The starting design was an antibody Fv set against a TetR-family transcriptional regulator from Streptosporangiaceae.

Target sequence: MSQYYQVGEQVLWNPSNGVSALFLRSAQALAPEAGLPTGLGPMRSDECQIDLETFTAFVGALVDRYERTNHPILHALMEGFIATALVLVQRAGAELGRSAPGDGRRDVQVGGPSTGLPDGRSDGRSDGRWAELCARYARAMPR

Starting design: VH: QITLKESGPTLVKPTQTLTLTCTFSGFSLSHVLIGISWIRQPPGKALEWLASINWLDKKSYNPSLKSRLTVTKDTSKNQVVLTMTNMDPVDTATYYCARSRFFRFGYWGQGTLVTVSS VL: DIQMTQSPSSLSTSVGDRVTITCRASQDTKIGRAWYQQKPGKAPKLLIYDTSKLQSGVASRFSGSGSGTDFTFTISSLQPEDVATYFCQQAKGDRYTFGQGTKLEIK

This is the structural model for those sequences.
């Protein structure tokens, strides 16, 4: 029915089996574009362990590849995977960054559409586009 | 070419508020996984991370100093601003801004020495 | 909230010697383990990231290793230009903790 994506004990995402399989196959298909290993471990007992350092490097390389081109079909083929993967990176950072009470003030707006920046165009492409996509995708990514 | 430069007062009196500006070029703070941190170093002492603001507008603060710190950004000017209230002579340090990506600091400003004395 | 213990605090040794510096963190955050070199009057320079990966343009005599809460930095054969203070780092989300530093000198 569903599978889990985890860093250590922390569950980041609990997709259906179908969505999970597509995500893993998509990562494998995109690995040559990044020139890096994915950081996604094998699915065993409905659990996938994420090597966070490797996965973050992989996702960053995909973003860099995306931004080196303005080919609209390449962008369409990569964007959904990249946004989904960025939600996982952000959740792993937020979970590991959480601490005991008294961690101080946090005015964090993870994934919120809080910028006044224009949506990504080719020359200004990272000005808030990924943040908006991550916010939208996170609402559809159960834990 | 990626550069960062700290600017602001170099002498501050006790109890005053310090405002430092990091002006950067060669990248956008909205680029994926980019963050700007403020890190200080008292003369001859260890580095101390103060605050971060990242590509998602998430702000993080050193818990021991959080009540005194505010970090903001102005993307139209490529600037990140640190405000630190109630300065004390023990806050005398070189203040750096540094860019992170992938959770490490590959690019640092030259630093600015801020002396707190009367 | 992460405590970092870096040892030794200072070290005096000879050119050609192997140097080892260690860091121990109070918890394993699984990300952001790095090592920096700082020469007097200069900003820190990143040498090692992701525990063991060498930053571009950094000499191969520098290396890193470790897992869990313990990680180490090694200079395989000390050179005169390696006189500096070295700092470890760990990240917890977008929060960072540095070790206390190790001042390296040549006898």
């Amino acid at each position: 029915m569903s599978q889990y994506y985890q860093v250590g004990e922390q569950v980041l995402w609990n997709p259906s089996n179908g969505v999970s399989a597509l995500f893993l196959r998509s990562a494998q298909a995109l690995a040559p574009e990044a020139g890096l290993p994915t950081g996604l471990g094998p699915m065993r007992s409905d659990e996938c362990q994420i090597d966070l350092e490797t996965f973050t490097a992989f996702v960053g390389a995909l973003v860099d590849r995306y931004e080196r081109t303005n080919h609209p079909i390449l962008h369409a083929l990569m964007e959904g995977f990249i946004a989904t993967a960025l939600v996982l990176v952000q959740r792993a950072g937020a979970e590991l960054g959480r601490s005991a009470p008294g961690d101080g003030r946090r005015d964090v707006q993870v994934g919120g559409p809080s910028t006044g920046l224009p949506d990504g165009r080719s020359d200004g492409r990272s000005d808030g586009r990924w943040a908006e996509l991550c916010a939208r995708y996170a609402r559809a990514m159960p834990r | 070419q990626i550069t960062l430069k700290e600017s602001g007062p170099t002498l501050v009196k006790p109890t005053q508020t310090l405002t430092l500006t990091c002006t950067f070029s060669g990248f956008s703070l909205s680029h994926v996984l980019i963050g700007i941190s403020w890190i200080r170093q008292p003369p001859g002492k260890a580095l101390e991370w103060l605050a971060s603001i990242n590509w998602l507008d998430k702000k993080s603060y050193n818990p021991s100093l959080k009540s005194r710190l505010t970090v903001t950004k102005d993307t139209s000017k490529n600037q990140v601003v640190l405000t630190m209230t109630n300065m004390d002579p023990v806050d005398t340090a070189t203040y750096y801004c540094a860019r992170s990506r992938f959770f490490r600091f590959g690019y640092w400003g030259q630093g600015t020495l801020v002396t707190v004395s009367s | 909230d992460i405590q970092m213990t870096q040892s030794p605090s200072s070290l005096s040794t000879s050119v050609g010697d192997r140097v080892t510096i260690t860091c121990r963190a109070s918890q394993d955050t699984k990300i952001g383990r790095a090592w920096y070199q700082q020469k007097p009057g200069k900003a820190p320079k990143l040498l090692i990231y992701d525990t063991s990966k060498l930053q571009s343009g950094v000499a191969s005599r520098f290396s890193g290793s470790g897992s869990g809460t313990d990680f180490t930095f090694t200079i395989s054969s000390l050179q005169p230009e390696d006189v500096a203070t070295y700092f470890c780092q760990q990240a917890k989300g977008d929060r960072y903790t540095f070790g206390q530093g190790t001042k390296l000198e040549i006898k």

All structures and binding changes described here were computed, and none was checked by experiment. H: and L: mark the binder's heavy and light chains, each numbered sequentially, and unprefixed residues belong to the target.

The heavy chain's CDR loops covered a helical surface, with H:Val32 and H:Trp55 against hydrophobic Leu86 and Trp130, and CDR-H3 reaching from Thr56 to Asp64. The light chain met Val7, Leu52 and Glu53 through CDR-L1, while CDR-L3 lay along Leu96 to Arg98. Each round edited the best design so far, called the parent, and edits were carried forward only when the variant improved on it.

Round 1 combined H:Trp55Met and H:Asp57Gly in CDR-H2. The tryptophan had rested on Leu86 and Trp130, while the aspartate had no lasting contact. Swapping in the pair left a far weaker predicted binder, with no reliable pose. Methionine may have covered the hydrophobic patch less well, or glycine may have loosened the loop.

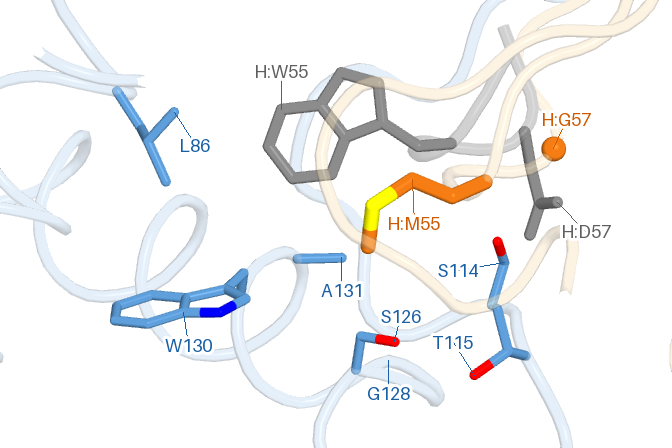
H:Trp55Met and H:Asp57Gly are overlaid on the parent's pose near Leu86 and Trp130, with old side chains gray, new ones orange and target residues blue. These views use one predicted model apiece and draw its polar contacts as dashes; only those that persist from model to model count as bonds in the text.

Round 2 made L:Gly32Asn in CDR-L1, where the glycine had grazed Glu53. Relative to the parent, the edit made a much poorer predicted binder that could not be placed with confidence. Glycine fits tight spaces and unusual backbone angles, and either might have mattered here.

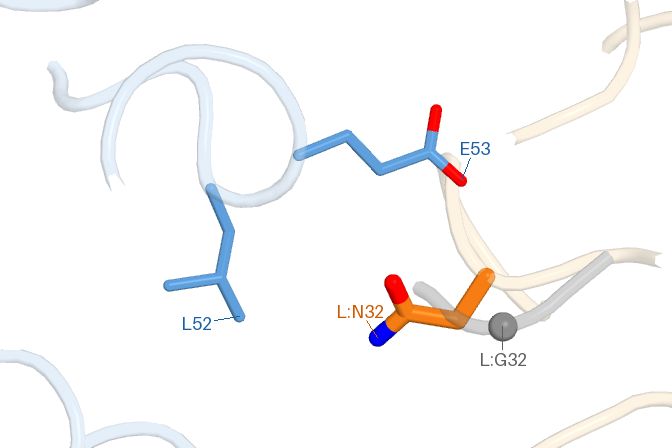
L:Gly32Asn is overlaid on the parent's pose beside Leu52 and Glu53.

Round 3 tried H:Arg101Ala in CDR-H3, whose arginine had formed a salt bridge with Asp64. The variant was predicted to bind far worse, and its placement was uncertain. Alanine has neither the charge nor the reach for that bridge, which probably explained the loss.

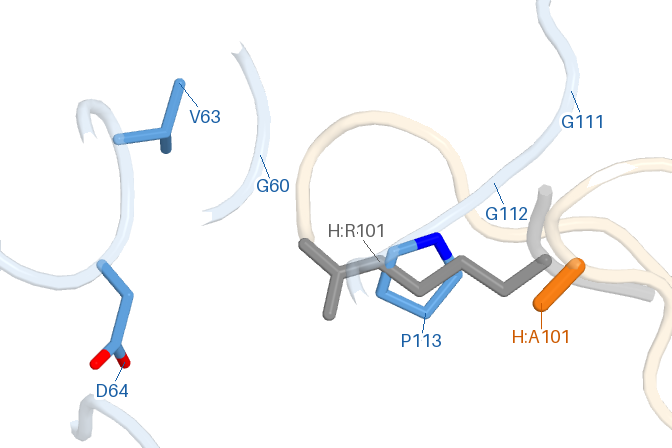
H:Arg101Ala is shown with Gly60, Val63 and Asp64.

Round 4 replaced the same partner of Asp64 through H:Arg101Gln. The edit seemed to leave predicted affinity much lower, again without a dependable pose. Glutamine is long and can donate hydrogen bonds but is neutral, so the two rounds together suggested a need for arginine's charge.

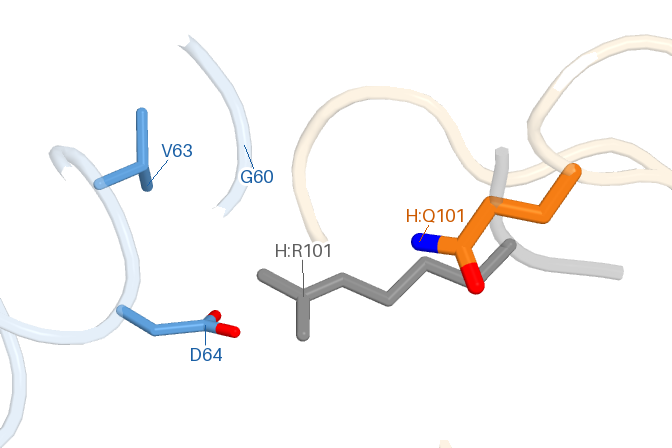
H:Arg101Gln is shown with Gly60, Val63 and Asp64.

Round 5 paired H:His31Phe in CDR-H1 with H:Phe103Ile in CDR-H3. The histidine had no consistent partner, and the phenylalanine had leaned on Thr56. Introducing both gave a far weaker binder in the prediction, and no clear pose emerged. Branched isoleucine may have fitted poorly where a flat ring had been, though either edit could have been responsible.

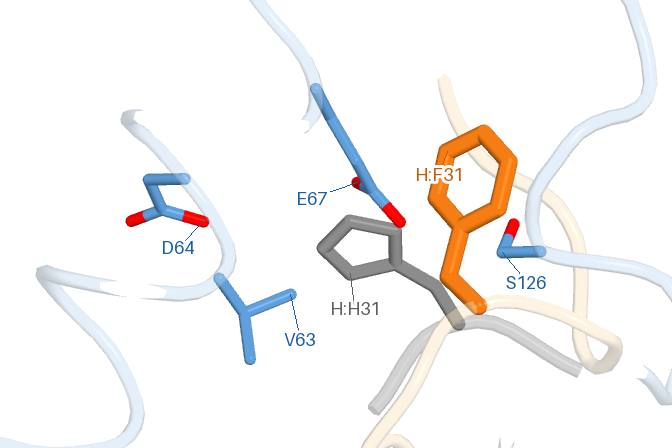
H:His31Phe is overlaid on the parent's pose near Val63, Asp64 and Glu67.

Round 6 changed only the ring against Thr56, with H:Phe103Gln. Compared with the parent, this made a much poorer predicted binder whose position was unresolved. A flexible, polar amide probably could not supply the ring's nonpolar packing.

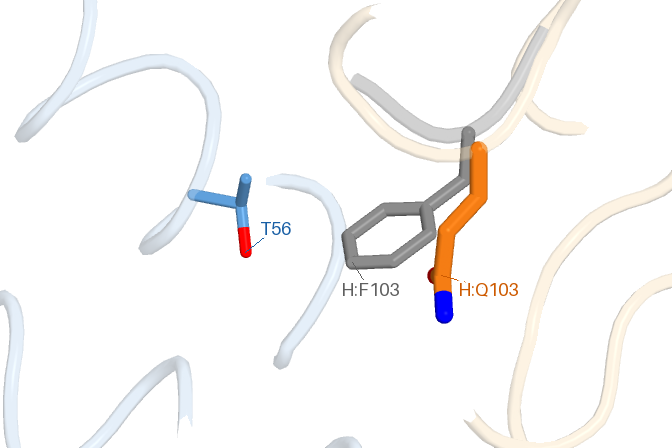
H:Phe103Gln is overlaid on the parent's pose beside Thr56.

Round 7 joined H:Ser30Ala in CDR-H1 to L:Ile31Glu in CDR-L1. The serine had touched Asp127, and the isoleucine had lain against Leu52 and Glu53. The variant was computed to bind far worse and had no trustworthy pose. Replacing a hydrophobic contact with an acid beside Glu53 was a plausible cause, but the serine edit could also have contributed.

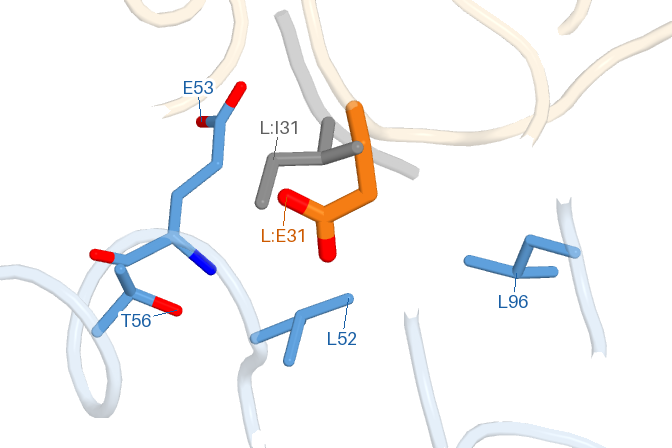
L:Ile31Glu is overlaid on the parent's pose near Leu52, Glu53 and Thr56.

Round 8 made H:Leu56Ile and L:Gly32Arg. The CDR-H2 leucine had sat against Gln90 and Ala131, while the glycine had only brushed Glu53. The pair appeared to leave modelled affinity far lower, with no settled placement. Crowding at L:Gly32 would fit both this result and round 2, although isoleucine's different branching might also have hurt.

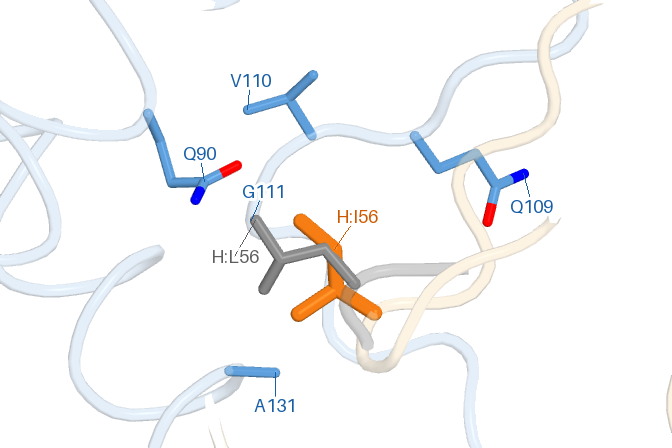
H:Leu56Ile is overlaid on the parent's pose near Gln90 and Ala131.

Round 9 tried L:Ala91Tyr in CDR-L3, where the alanine had made no lasting contact. Swapping in tyrosine left a far stronger predicted binder, which became the parent. The ring lay on Gly93, whose lack of a side chain likely let it approach the backbone closely. The pose also shifted: H:Phe103 moved from Thr56 to Val89, L:Ile31 reached Thr56, and L:Thr51 hydrogen-bonded to Glu53. Meanwhile L:Asp50 stopped pressing on Glu53, and L:Lys92 left Gly97. The gain may have reflected this wider reseating as well as the ring itself.

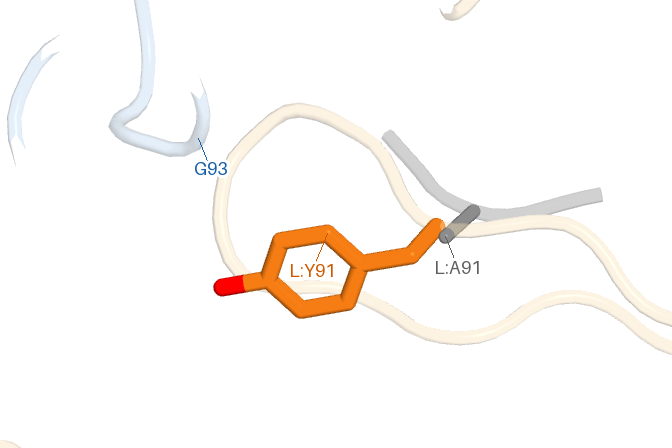
L:Ala91Tyr is shown with Gly93.

Round 10 combined H:Lys58Gln in CDR-H2 with L:Arg33Tyr in CDR-L1. The lysine had skimmed Ala94 and Gly111, and the arginine had formed a salt bridge with Glu53. Relative to the new parent, these edits made a much poorer predicted binder with no reliable pose. Losing the bridge was a likely cost, though both edits removed positive charge and their effects could not be separated.

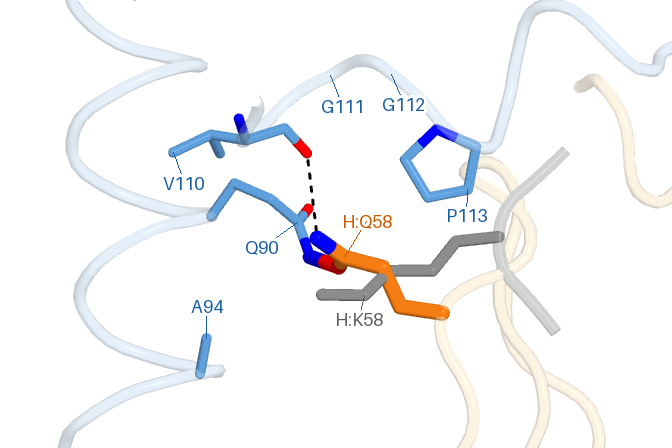
H:Lys58Gln is shown with Gln90, Ala94 and Gly111.

Round 11 edited that lysine near Ala94 and Gly111 alone, as H:Lys58Phe. The variant was expected to bind far worse and could not be positioned securely. The lysine's faint contacts did not explain so large a drop, though its charge may have mattered at longer range.

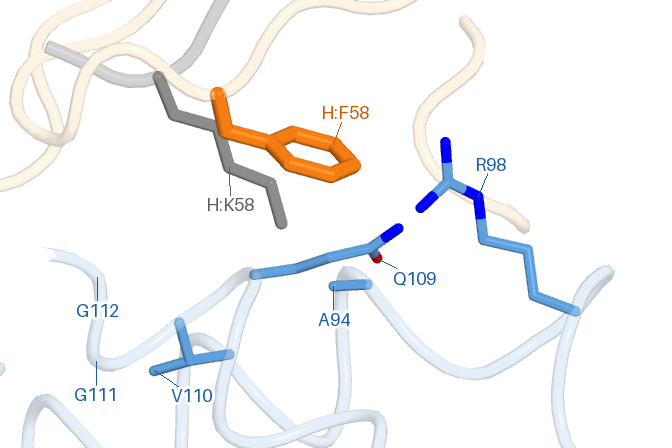
H:Lys58Phe is shown with Ala94, Arg98 and Gly111.

Round 12 made H:Val32Pro in CDR-H1, where the valine had nestled among Val63, Leu86 and Trp130. The edit seemed to leave predicted affinity higher, and it was carried forward. Proline kept the same partners, while the pose shifted and L:Asp50 touched Glu53 again. Because proline restricts the backbone, it may have steadied the loop while still offering a compact nonpolar surface.

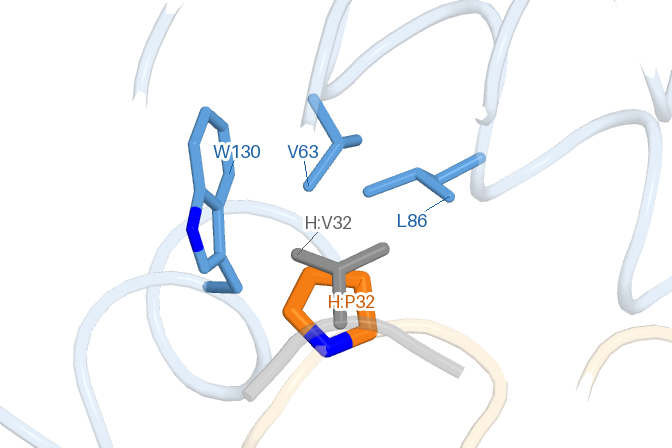
H:Val32Pro is shown with Val63, Leu86 and Trp130.

Round 13 paired H:Pro32Leu with L:Ile31Phe. The proline had contacted Val63, Leu86 and Trp130, and the isoleucine Leu52 and Thr56. Putting in both left a far weaker computed binder. In an altered pose, H:Leu32 lost Leu86 but made a backbone hydrogen bond to Glu67, and L:Phe31 traded Thr56 for Gly93. L:Asp94 and L:Arg95 lost their polar links to Glu95. One or both larger side chains may have pushed the binder out of register.

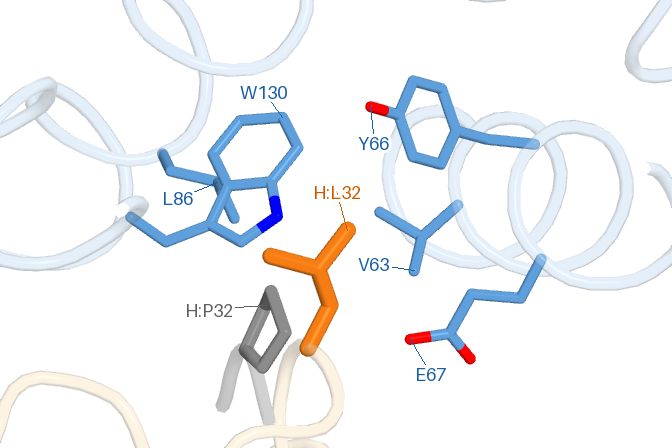
H:Pro32Leu is shown with Val63, Glu67, Leu86 and Trp130.

Round 14 tried H:Asp57Gln, at a position without a regular target partner, and L:Ile31Asp, at the contact with Leu52 and Thr56. Against the parent, the pair made a much poorer predicted binder. L:Asp31 kept Leu52 but lost Thr56 and sat near the similarly charged Glu53, while H:Gln57 found no partner. As the binder moved, H:Phe103 regained Thr56 and L:Tyr91 hydrogen-bonded to the Gly93 backbone. However, L:Lys30 left Val7, and the hydrogen bonds from L:Thr51 to Glu53 and L:Gly93 to Gly93 broke. Repulsion from Glu53 would fit both this and round 7, though neither isolated it.

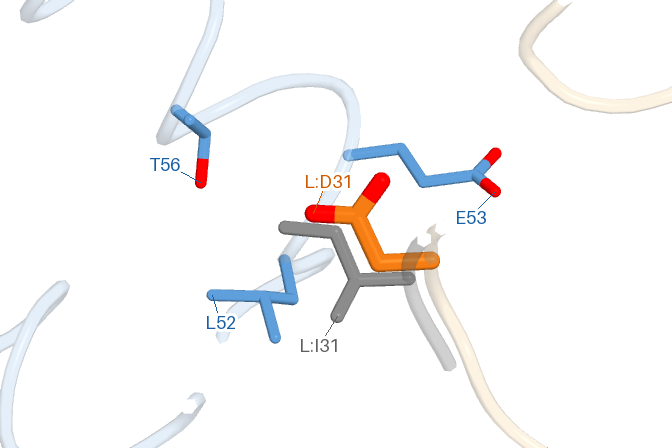
L:Ile31Asp is shown with Leu52, Glu53 and Thr56.

Round 15 made H:Phe103Leu, replacing the ring that now rested on Val89. The variant was predicted to bind far worse. Leucine held no stable contact, and in the shifted pose L:Ile31 slid from Thr56 to Glu53, L:Lys30 left Val7, and L:Thr51 lost its hydrogen bond. Alongside the earlier edits here, this suggested that hydrophobicity was insufficient without the ring's reach and shape.

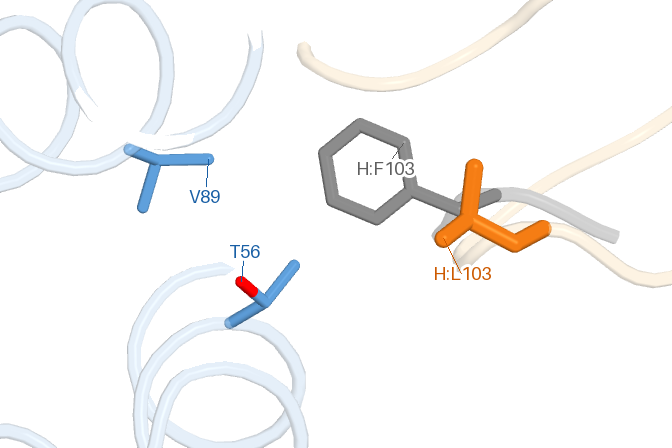
H:Phe103Leu is shown with Thr56 and Val89.

Round 16 tried L:Asp94Tyr in CDR-L3. The aspartate had touched Ala94, paired backbone to backbone with Gly93, and hydrogen-bonded to the Glu95 backbone. The edit appeared to leave computed affinity much lower. Tyrosine kept only Ala94, the pose moved, and L:Arg95 lost its salt bridge to Glu95, although H:Lys58 gained one to Asp107. Aspartate's short side chain readily accepts hydrogen bonds from backbone amides, so it had probably held the two loops together in a way bulky tyrosine could not.

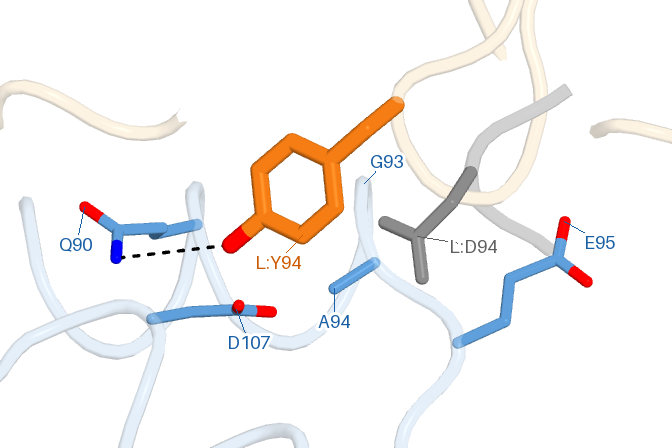
L:Asp94Tyr is shown with Gly93, Ala94 and Glu95.

Round 17 combined H:Ile34Val in CDR-H1 with H:Phe102Leu in CDR-H3. The isoleucine had no persistent contact, and the phenylalanine had covered Thr56 and Gly60. Swapping in both left a stronger predicted binder, and both were kept. H:Leu102 touched only Thr56, H:Val34 stayed off the target, and H:Phe103 now reached Thr56 as well as Val89. A smaller neighbor may have let that ring settle, but neither edit could be credited alone.

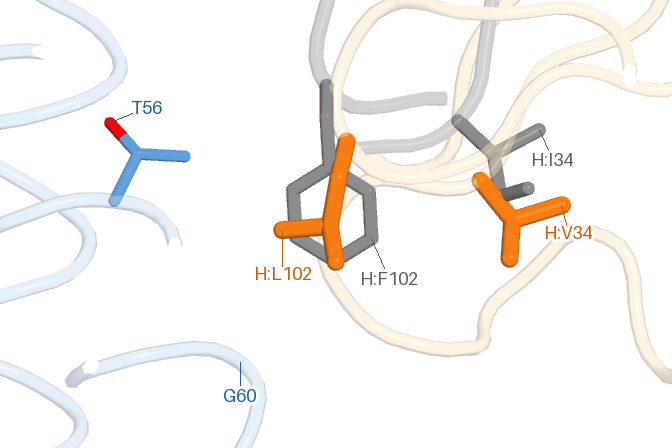
H:Phe102Leu and H:Ile34Val are shown with Thr56 and Gly60.

That variant ranked highest in the series and was predicted to bind far better than the start. It carried L:Ala91Tyr, H:Val32Pro, H:Ile34Val and H:Phe102Leu.

Final design: VH: QITLKESGPTLVKPTQTLTLTCTFSGFSLSHPLVGISWIRQPPGKALEWLASINWLDKKSYNPSLKSRLTVTKDTSKNQVVLTMTNMDPVDTATYYCARSRLFRFGYWGQGTLVTVSS VL: DIQMTQSPSSLSTSVGDRVTITCRASQDTKIGRAWYQQKPGKAPKLLIYDTSKLQSGVASRFSGSGSGTDFTFTISSLQPEDVATYFCQQYKGDRYTFGQGTKLEIK

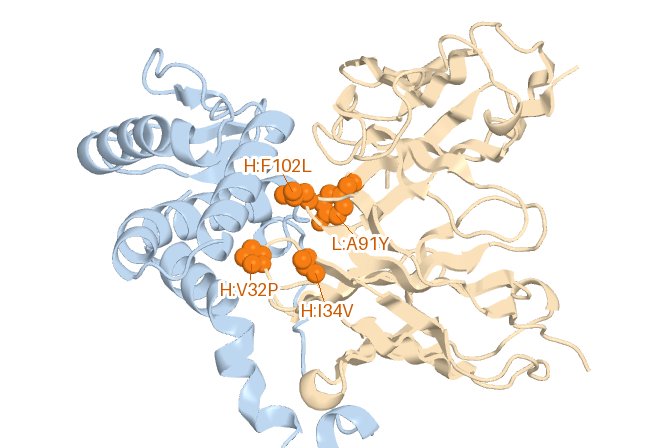
The final complex is shown with the target pale blue, the binder pale orange, and side chains that differ from the start as orange spheres.

Overall, the predictions favored closely fitted nonpolar side chains on the target's helices. These were a compact H:Pro32 among Val63, Leu86 and Trp130, an aromatic H:Phe103 across Thr56 and Val89, and an aliphatic H:Leu102 beside it. H:Trp55, H:Leu56 and L:Ile31 extended this packing, although they, like H:Leu102, were tested only in paired edits. The acids Asp64 and Glu53 were best met by positive partners, H:Arg101 and L:Arg33, with firmer evidence for the former. Along Gly93 to Glu95, the favored arrangement was a flat ring at L:Tyr91, a short hydrogen-bond acceptor at L:Asp94 and a positive charge at L:Arg95.

The predictions also favored keeping L:Gly32 and H:Lys58, despite their slight contacts. They weighed against neutralizing the salt bridges, replacing the H:Phe103 ring or putting a bulky ring at L:Asp94, and, more tentatively, against enlarging H:Pro32 or making L:Ile31 larger or acidic.